Client: The target is a bacterial stress-response A/B barrel domain-containing protein.

Target sequence: MAAGFMLSCQNQPSQEEKTVEKVIEKKIIKGEKVLRHVVLFKFKDESSAEDVKKVEDAFLGLSSKIEQIQDLEWGINNSPEGLDQGFTHCFLVTFASEEDRAIYLPHPDHKAFVDVLGPHLDKVLVVDYWTAD

Starting nanobody: EVQLVESGGGLVQPGGSLTLSCAASGFTFSDIWMAWYRQAPGKKRELVAGVSPSGYTDYMDSVKGRFTISRDNAKNSVYLQMNSLRAEDTAVYYCAALVLGKDGRVYDYWGQGTLVTVSS

The predicted pose of the binder on its target:
Amino acid sequence: MAAGFMLSCQNQPSQEEKTVEKVIEKKIIKGEKVLRHVVLFKFKDESSAEDVKKVEDAFLGLSSKIEQIQDLEWGINNSPEGLDQGFTHCFLVTFASEEDRAIYLPHPDHKAFVDVLGPHLDKVLVVDYWTAD
Amino acid sequence: EVQLVESGGGLVQPGGSLTLSCAASGFTFSDIWMAWYRQAPGKKRELVAGVSPSGYTDYMDSVKGRFTISRDNAKNSVYLQMNSLRAEDTAVYYCAALVLGKDGRVYDYWGQGTLVTVSS
């Protein structure tokens, strides 16, 4: 039920928002806000390195297939504090907008990726956020 | 309640064929990855074949070209057609449903298993 929750209700103007708008004007000169879609995976113990490689390649291949992916970055979790909860992989997908994410999620190529992932996935955590100015 | 009931196991000679069936209930079958696993005596349970909600299939290398997994969403059933059977295919075969929970964990549901014996 990935489409079941929306964070569309956060804007409530105030005096601090006018001050933030001035700060945003300075940050707009330096860059634009983007929407980050962070996906953490843990794979099943019985899935081989070859199985996991297929999933990695399929995820990375999405950037050439889905126009709405502004950027894609990933890595293997090397956090030292023992707080990783077993997650080994992090994929960071960048969208220009919530509308682009809404095109991405049901996209046929994304669904084809989910088919490749399915037999190997043990658990997933997803965090979406707008970048701060 | 999730229920998975396998059938179709039995004794077959090398080179023979069997069709395993799994009847599923207690979940929305059309949204769920279905799989066949097997476990031979003294060995770990291993994934044999899987089929996604969209019909994507994958197979372990040793059965590729000999086994075919399929699903029938109208009958809430998954099948494993096993051809060119070999002695090393002898195992208890388990139907499994792989369900992604709202907590982000994948939960495995298993049937009771059906025995396949390949022997001359």

Consultant: Every structure and outcome we discuss is a prediction, and none comes from measurement.

Client: What does the first trial, S52G+L98F, do?

Consultant: It ranks better and becomes the working design. Phe98 replaces leucine against the target's Pro119, and aromatic rings often stack well on proline. Gly52 gives up serine's hydrogen bond to target Asp115, but the binder's Trp33 and Ser54 gain contacts with that aspartate, and Ser54 reaches target Lys111. Neither swap can be credited alone.

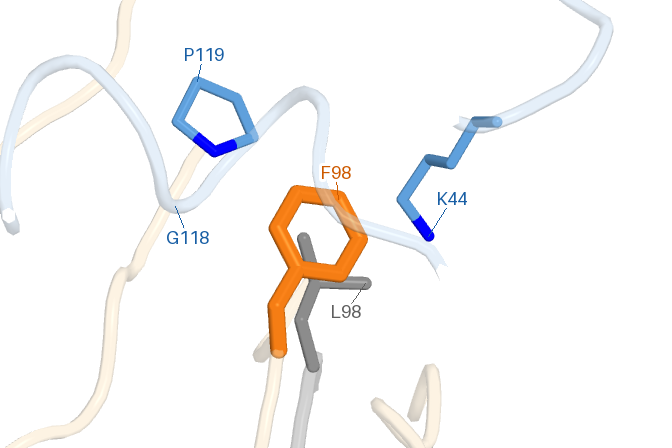
L98F beside target Lys44, Gly118 and Pro119, with the old side chain gray, the new one orange and the target blue. These views use one predicted model apiece and draw its polar contacts as dashes; a bond that most other predictions lack is treated as absent in the text.

Client: What about W33H?

Consultant: It is predicted to be tolerated, without gain, so Trp33 stays. Tryptophan lies against target Asp115, Gly118 and Pro119 and hydrogen-bonds to the aspartate's backbone, whereas histidine keeps only Gly118. The contacts don't explain why that costs so little.

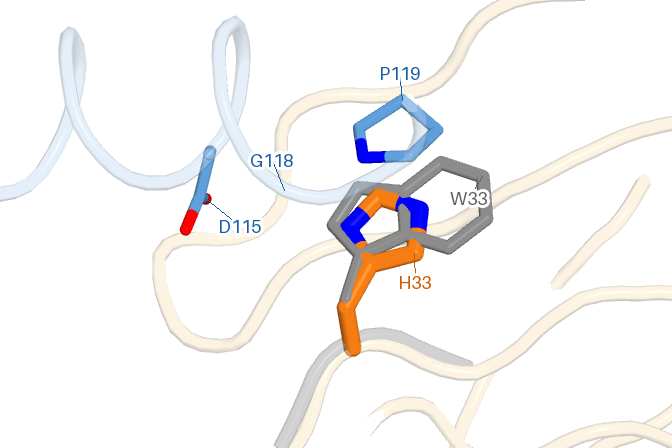
W33H with target Asp115, Gly118 and Pro119.

Client: And Y56R+F98S?

Consultant: That ranks far worse. Arg56 still meets target Asp115 but loses tyrosine's backbone hydrogen bond to it and the contact with Val116. Little Ser98 leaves target Pro119, and binder Asp58 loses its salt bridge to target Lys54. Losing two aromatic surfaces is a plausible cause.

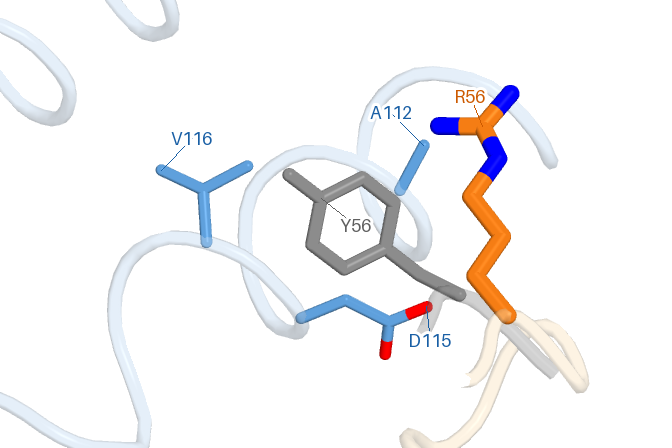
Y56R with target Ala112, Asp115 and Val116.

Client: How does G52E+G104N fare?

Consultant: It is predicted to be severely damaging. In the working design, Gly104 pairs backbone to backbone with target Val124, and Gly52 grazes target Asp115. The variant cannot be placed reliably, so crowding, or repulsion between the two acids, is only a guess.

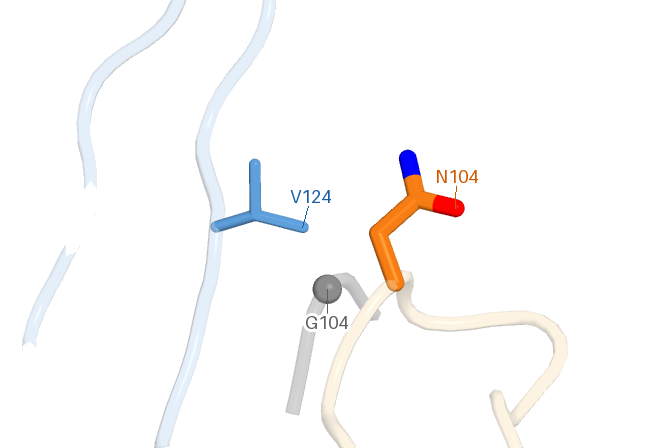
G104N near target Val124, overlaid on the working design's pose.

Client: What happens with W33Y+G52S+D58T?

Consultant: The trial ranks worse. Of tryptophan's target contacts, Tyr33 keeps only Pro119, and Thr58 cannot form the salt bridge to target Lys54. Ser52 regains its hydrogen bond to target Asp115, but binder Ser54 and Tyr56 lose their backbone bonds there, possibly a poor exchange.

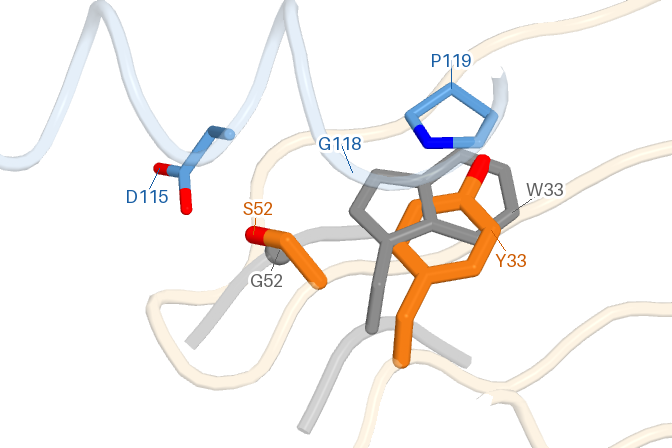
W33Y+G52S with target Asp115, Gly118 and Pro119.

Client: And S54G+D108N?

Consultant: This pair ranks far worse. Gly54 keeps the backbone bond to target Asp115 but loses serine's side-chain bond and its contact with target Lys111. Asn108 reduces a salt bridge with target Lys44 to a hydrogen bond. Either loss could matter.

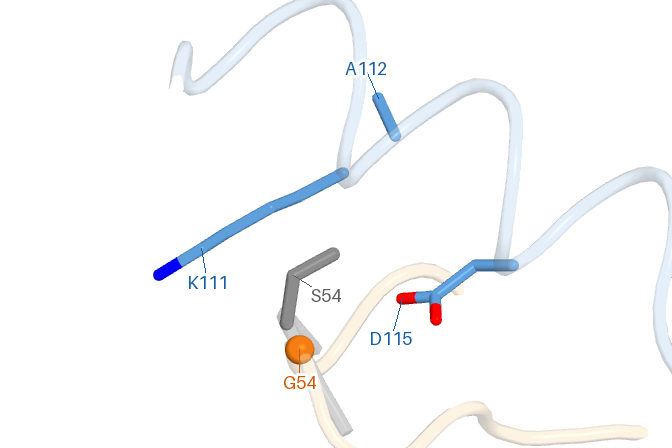
S54G with target Lys111, Ala112 and Asp115.

Client: What does F98H do alone?

Consultant: It is predicted to be highly damaging. Phenylalanine rests on target Pro119, while histidine only brushes that residue, Lys44 and Gly118. This spot seems to need a hydrophobic side chain, which a smaller, polar ring does not supply.

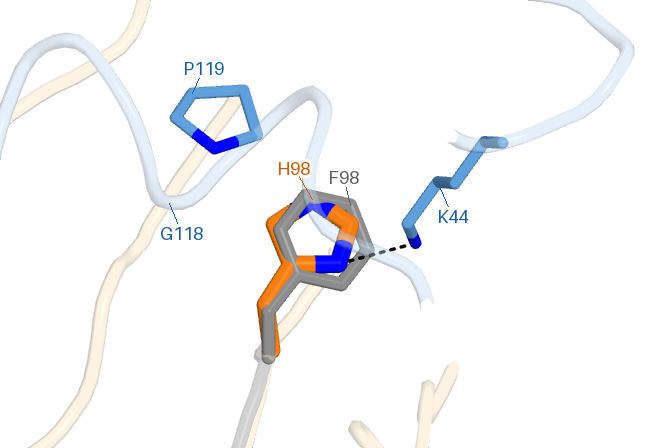
F98H with target Lys44, Gly118 and Pro119.

Client: How about Y56R+G104L?

Consultant: It ranks far worse. No dependable arrangement emerges to show what becomes of the contacts with target Asp115, Val116 and Val124. The earlier Arg56 variant can still be placed, so suspicion falls on adding a side chain at binder position 104.

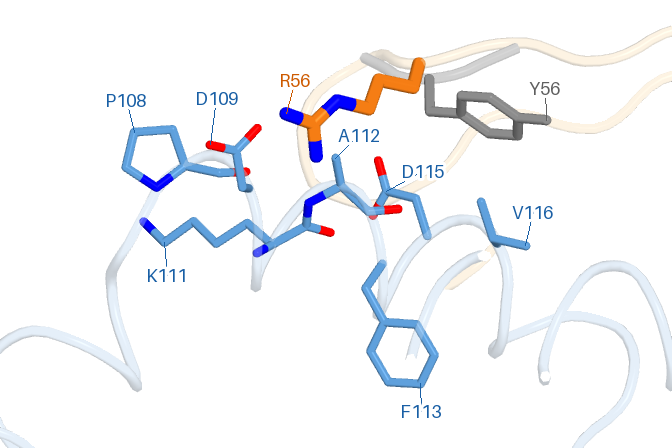
Y56R overlaid on the working design's pose, near target Lys111, Ala112, Asp115 and Val116.

Client: What is the prediction for R105W?

Consultant: The ranking hardly moves, and the swap is not kept. Arginine sits beside target Lys123, a like charge. Tryptophan removes that pairing and lies against target Asp122 and Lys123, but lost contacts with target Lys111 and Lys54 may offset any benefit.

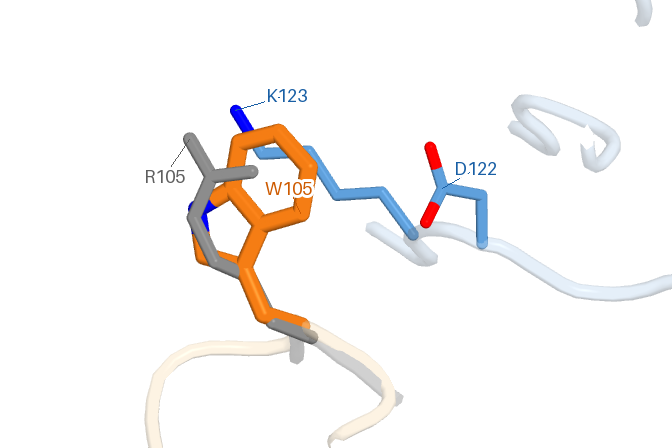
R105W with target Asp122 and Lys123.

Client: And Y56V+D108N?

Consultant: That ranks worse. Val56 keeps the backbone bond to target Asp115 while trading target Val116 for Ala112. Asn108 scarcely reaches target Lys44, so the missing salt bridge is again a candidate, though not an isolated one.

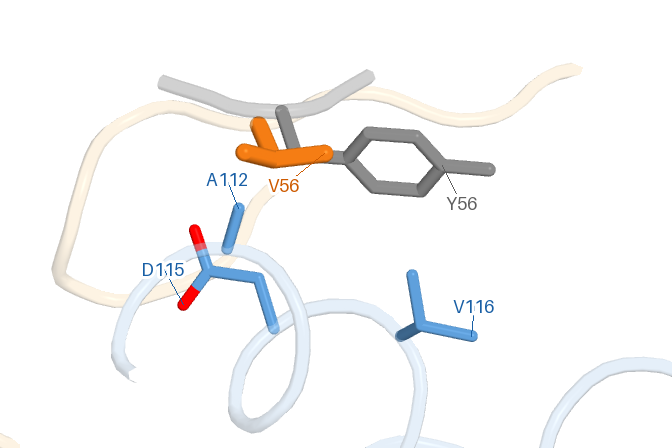
Y56V with target Ala112, Asp115 and Val116.

Client: What comes of W33F+Y56I+D108L?

Consultant: Together they are predicted to be very damaging. Phe33 retains only target Pro119, Ile56 behaves much like valine, and Leu108 has no lasting contact. The salt bridges to target Lys44 and Lys54 both vanish, so the loss of polar contacts may contribute.

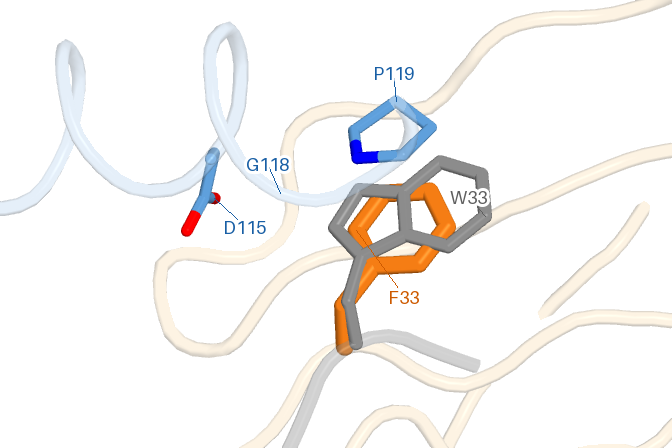
W33F with target Asp115, Gly118 and Pro119.

Client: And G52K+G104W+V106A?

Consultant: This trial ranks far worse, with no trustworthy placement. In the working design, Val106 lies against target Leu121 and Asp122 and bonds to the latter's backbone, near Gly104's bond to target Val124. A bulky tryptophan might disrupt this pairing along the strand, though the other swaps could contribute.

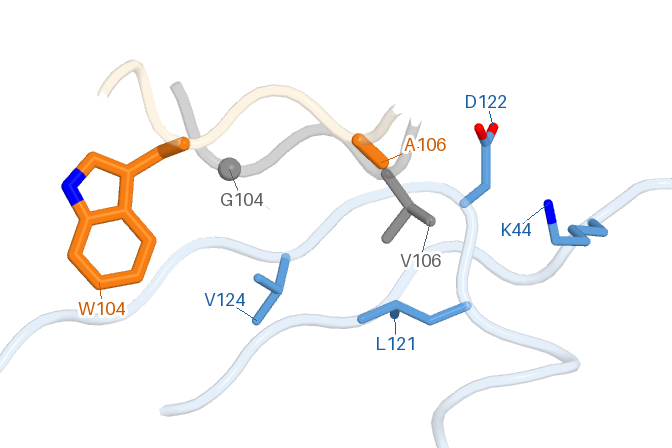
G104W+V106A overlaid on the working design's pose, with target Lys44, Leu121, Asp122 and Val124.

Client: What does P53A do?

Consultant: It is predicted to be advantageous and joins the working design. Proline has no backbone NH and only skims target Asp115. Alanine has one and makes a backbone hydrogen bond there, which probably explains the gain. Binder Phe98 also reaches target Lys44, although the binder loses Trp33's packing and Ser54's side-chain bond at the aspartate, along with Asp58's salt bridge.

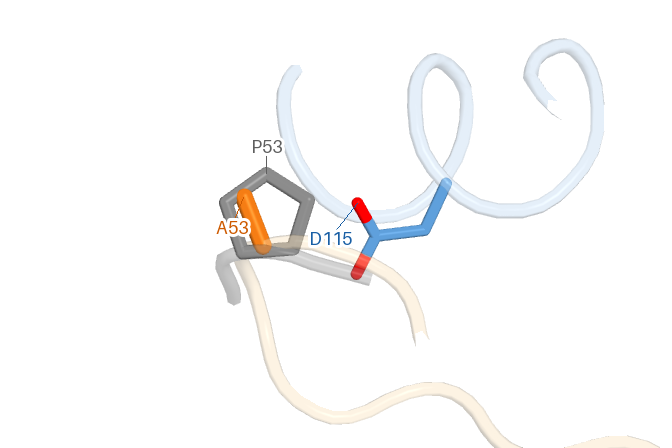
P53A with target Asp115.

Client: How about K102Y?

Consultant: It ranks about the same, so Lys102 remains. Neither side chain makes a lasting contact with the target, which fits that result.

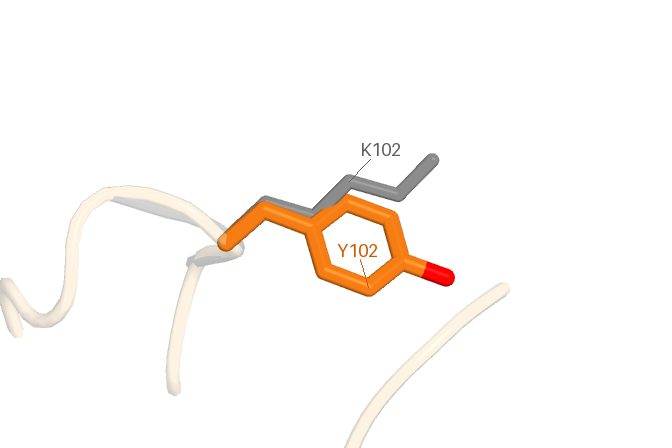
K102Y, with no target residue near enough to draw.

Client: And G55Y+V106A?

Consultant: The pair ranks worse. Both positions keep their backbone bonds, 55 to target Asp115 and 106 to target Asp122, but alanine no longer reaches target Leu121. That lost hydrophobic contact is a likely cost, though replacing glycine may also strain the loop.

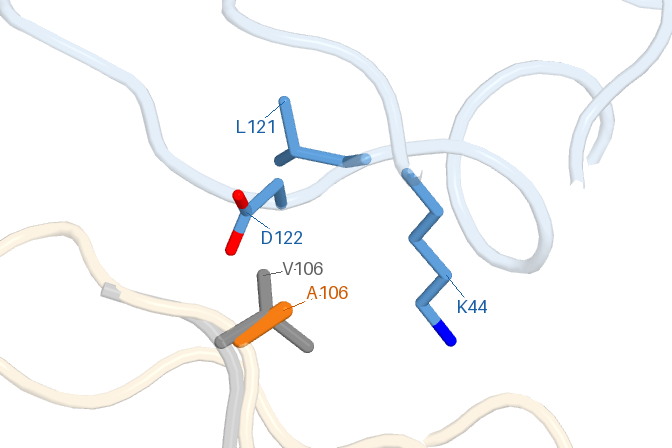
V106A with target Lys44, Leu121 and Asp122.

Client: Where does G52S+Y56R+F98R land?

Consultant: It ranks far worse. Arg98 adds hydrogen bonds to the target backbone at Gly118, Pro119 and Leu121, but brings positive charge beside target Lys44. Ser52 bonds to target Asp115, while binder positions 53, 54 and 56 lose their backbone bonds to it. The new bonds apparently do not compensate.

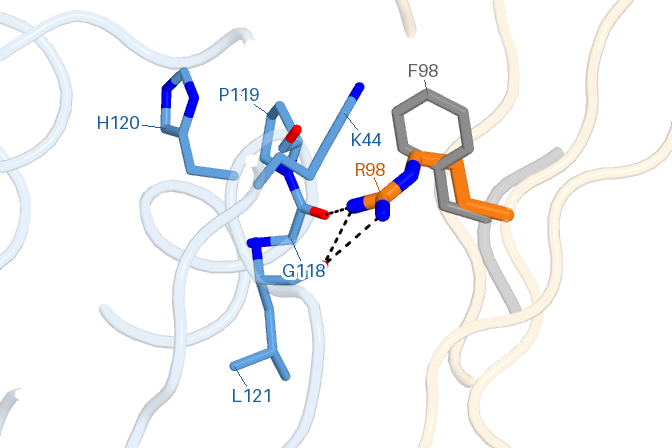
F98R with target Lys44 and Gly118 through Leu121.

Client: What about G52T+G104V+R105Y?

Consultant: It is predicted to be strongly damaging. The glycines beside target Asp115 and Val124 become branched residues, and the like charge beside target Lys123 goes. The complex is too uncertain to read new contacts from, as with every variant that replaces binder Gly104.

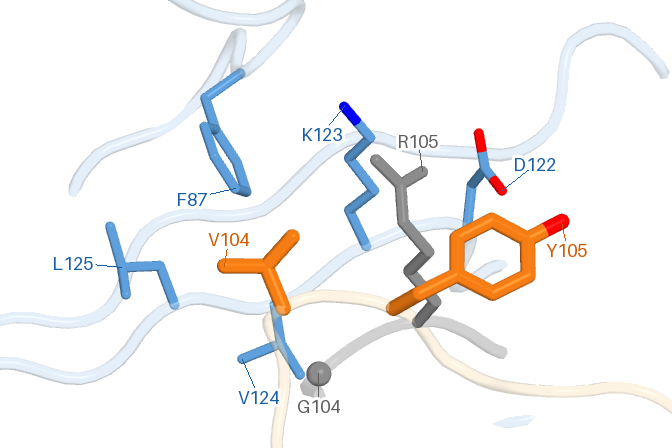
G104V+R105Y overlaid on the working design's pose, with target Phe87 and Asp122 through Leu125.

Client: And I32L+S54Y+R105K?

Consultant: This ranks better, and all three swaps are kept. Leu32 reaches target Gly118 and Leu121, where isoleucine has no stable contact. Tyr54 keeps serine's backbone bond and spreads across target Lys111, Val114 and Asp115, although binder Tyr56 leaves target Val116. Lys105 only grazes target Asp122 and Lys123. Broader packing and eased repulsion may both help.

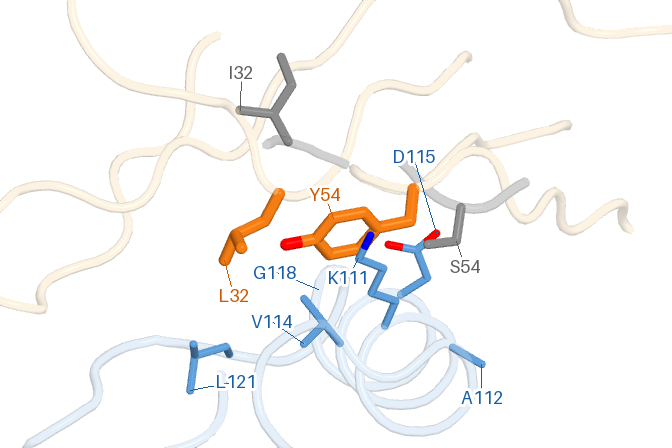
I32L+S54Y with target Lys111, Val114, Asp115, Gly118 and Leu121.

Client: Which design is best overall?

Consultant: The one carrying I32L+S52G+P53A+S54Y+L98F+R105K. It ranks far better than the start, and its interface is predicted with confidence.

Final nanobody: EVQLVESGGGLVQPGGSLTLSCAASGFTFSDLWMAWYRQAPGKKRELVAGVGAYGYTDYMDSVKGRFTISRDNAKNSVYLQMNSLRAEDTAVYYCAAFVLGKDGKVYDYWGQGTLVTVSS

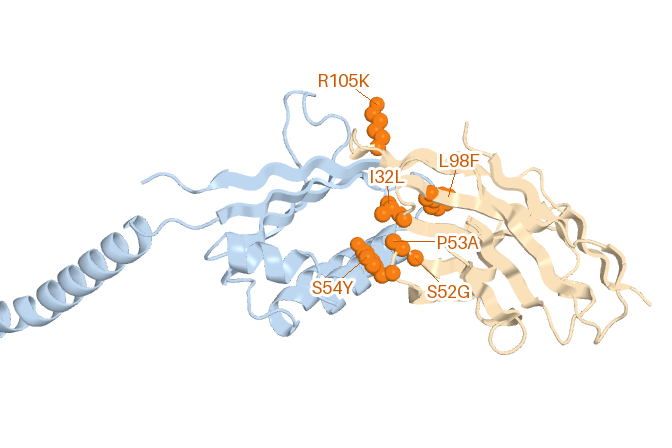
The final complex, with the target pale blue, the binder pale orange and side chains changed from the start as orange spheres.

Client: So what does this target want from a binder?

Consultant: The predictions favor a loop whose backbone, at binder positions 53 to 56, hydrogen-bonds to Asp115 on the target's helix. Alanine suits 53 better than proline, and the best design has glycine at 52 and 55, with tyrosines at 54 and 56 covering the helix.

They also favor hydrophobic cover over target Gly118, Pro119 and Leu121, supplied by binder Leu32, Trp33, Phe98 and Val106. The evidence is clearest for Phe98, while position 33 tolerates histidine. Binder Gly104 and Val106 pair with the target's strand, and binder Asp108 offers a negative charge to target Lys44. Binder positions 102 and 105 look more permissive.

The predictions argue against polar or charged residues at 98. Less directly, because these swaps always come with others, they also argue against replacing the binder's Gly104 or Tyr56, shrinking Val106 or neutralizing Asp108.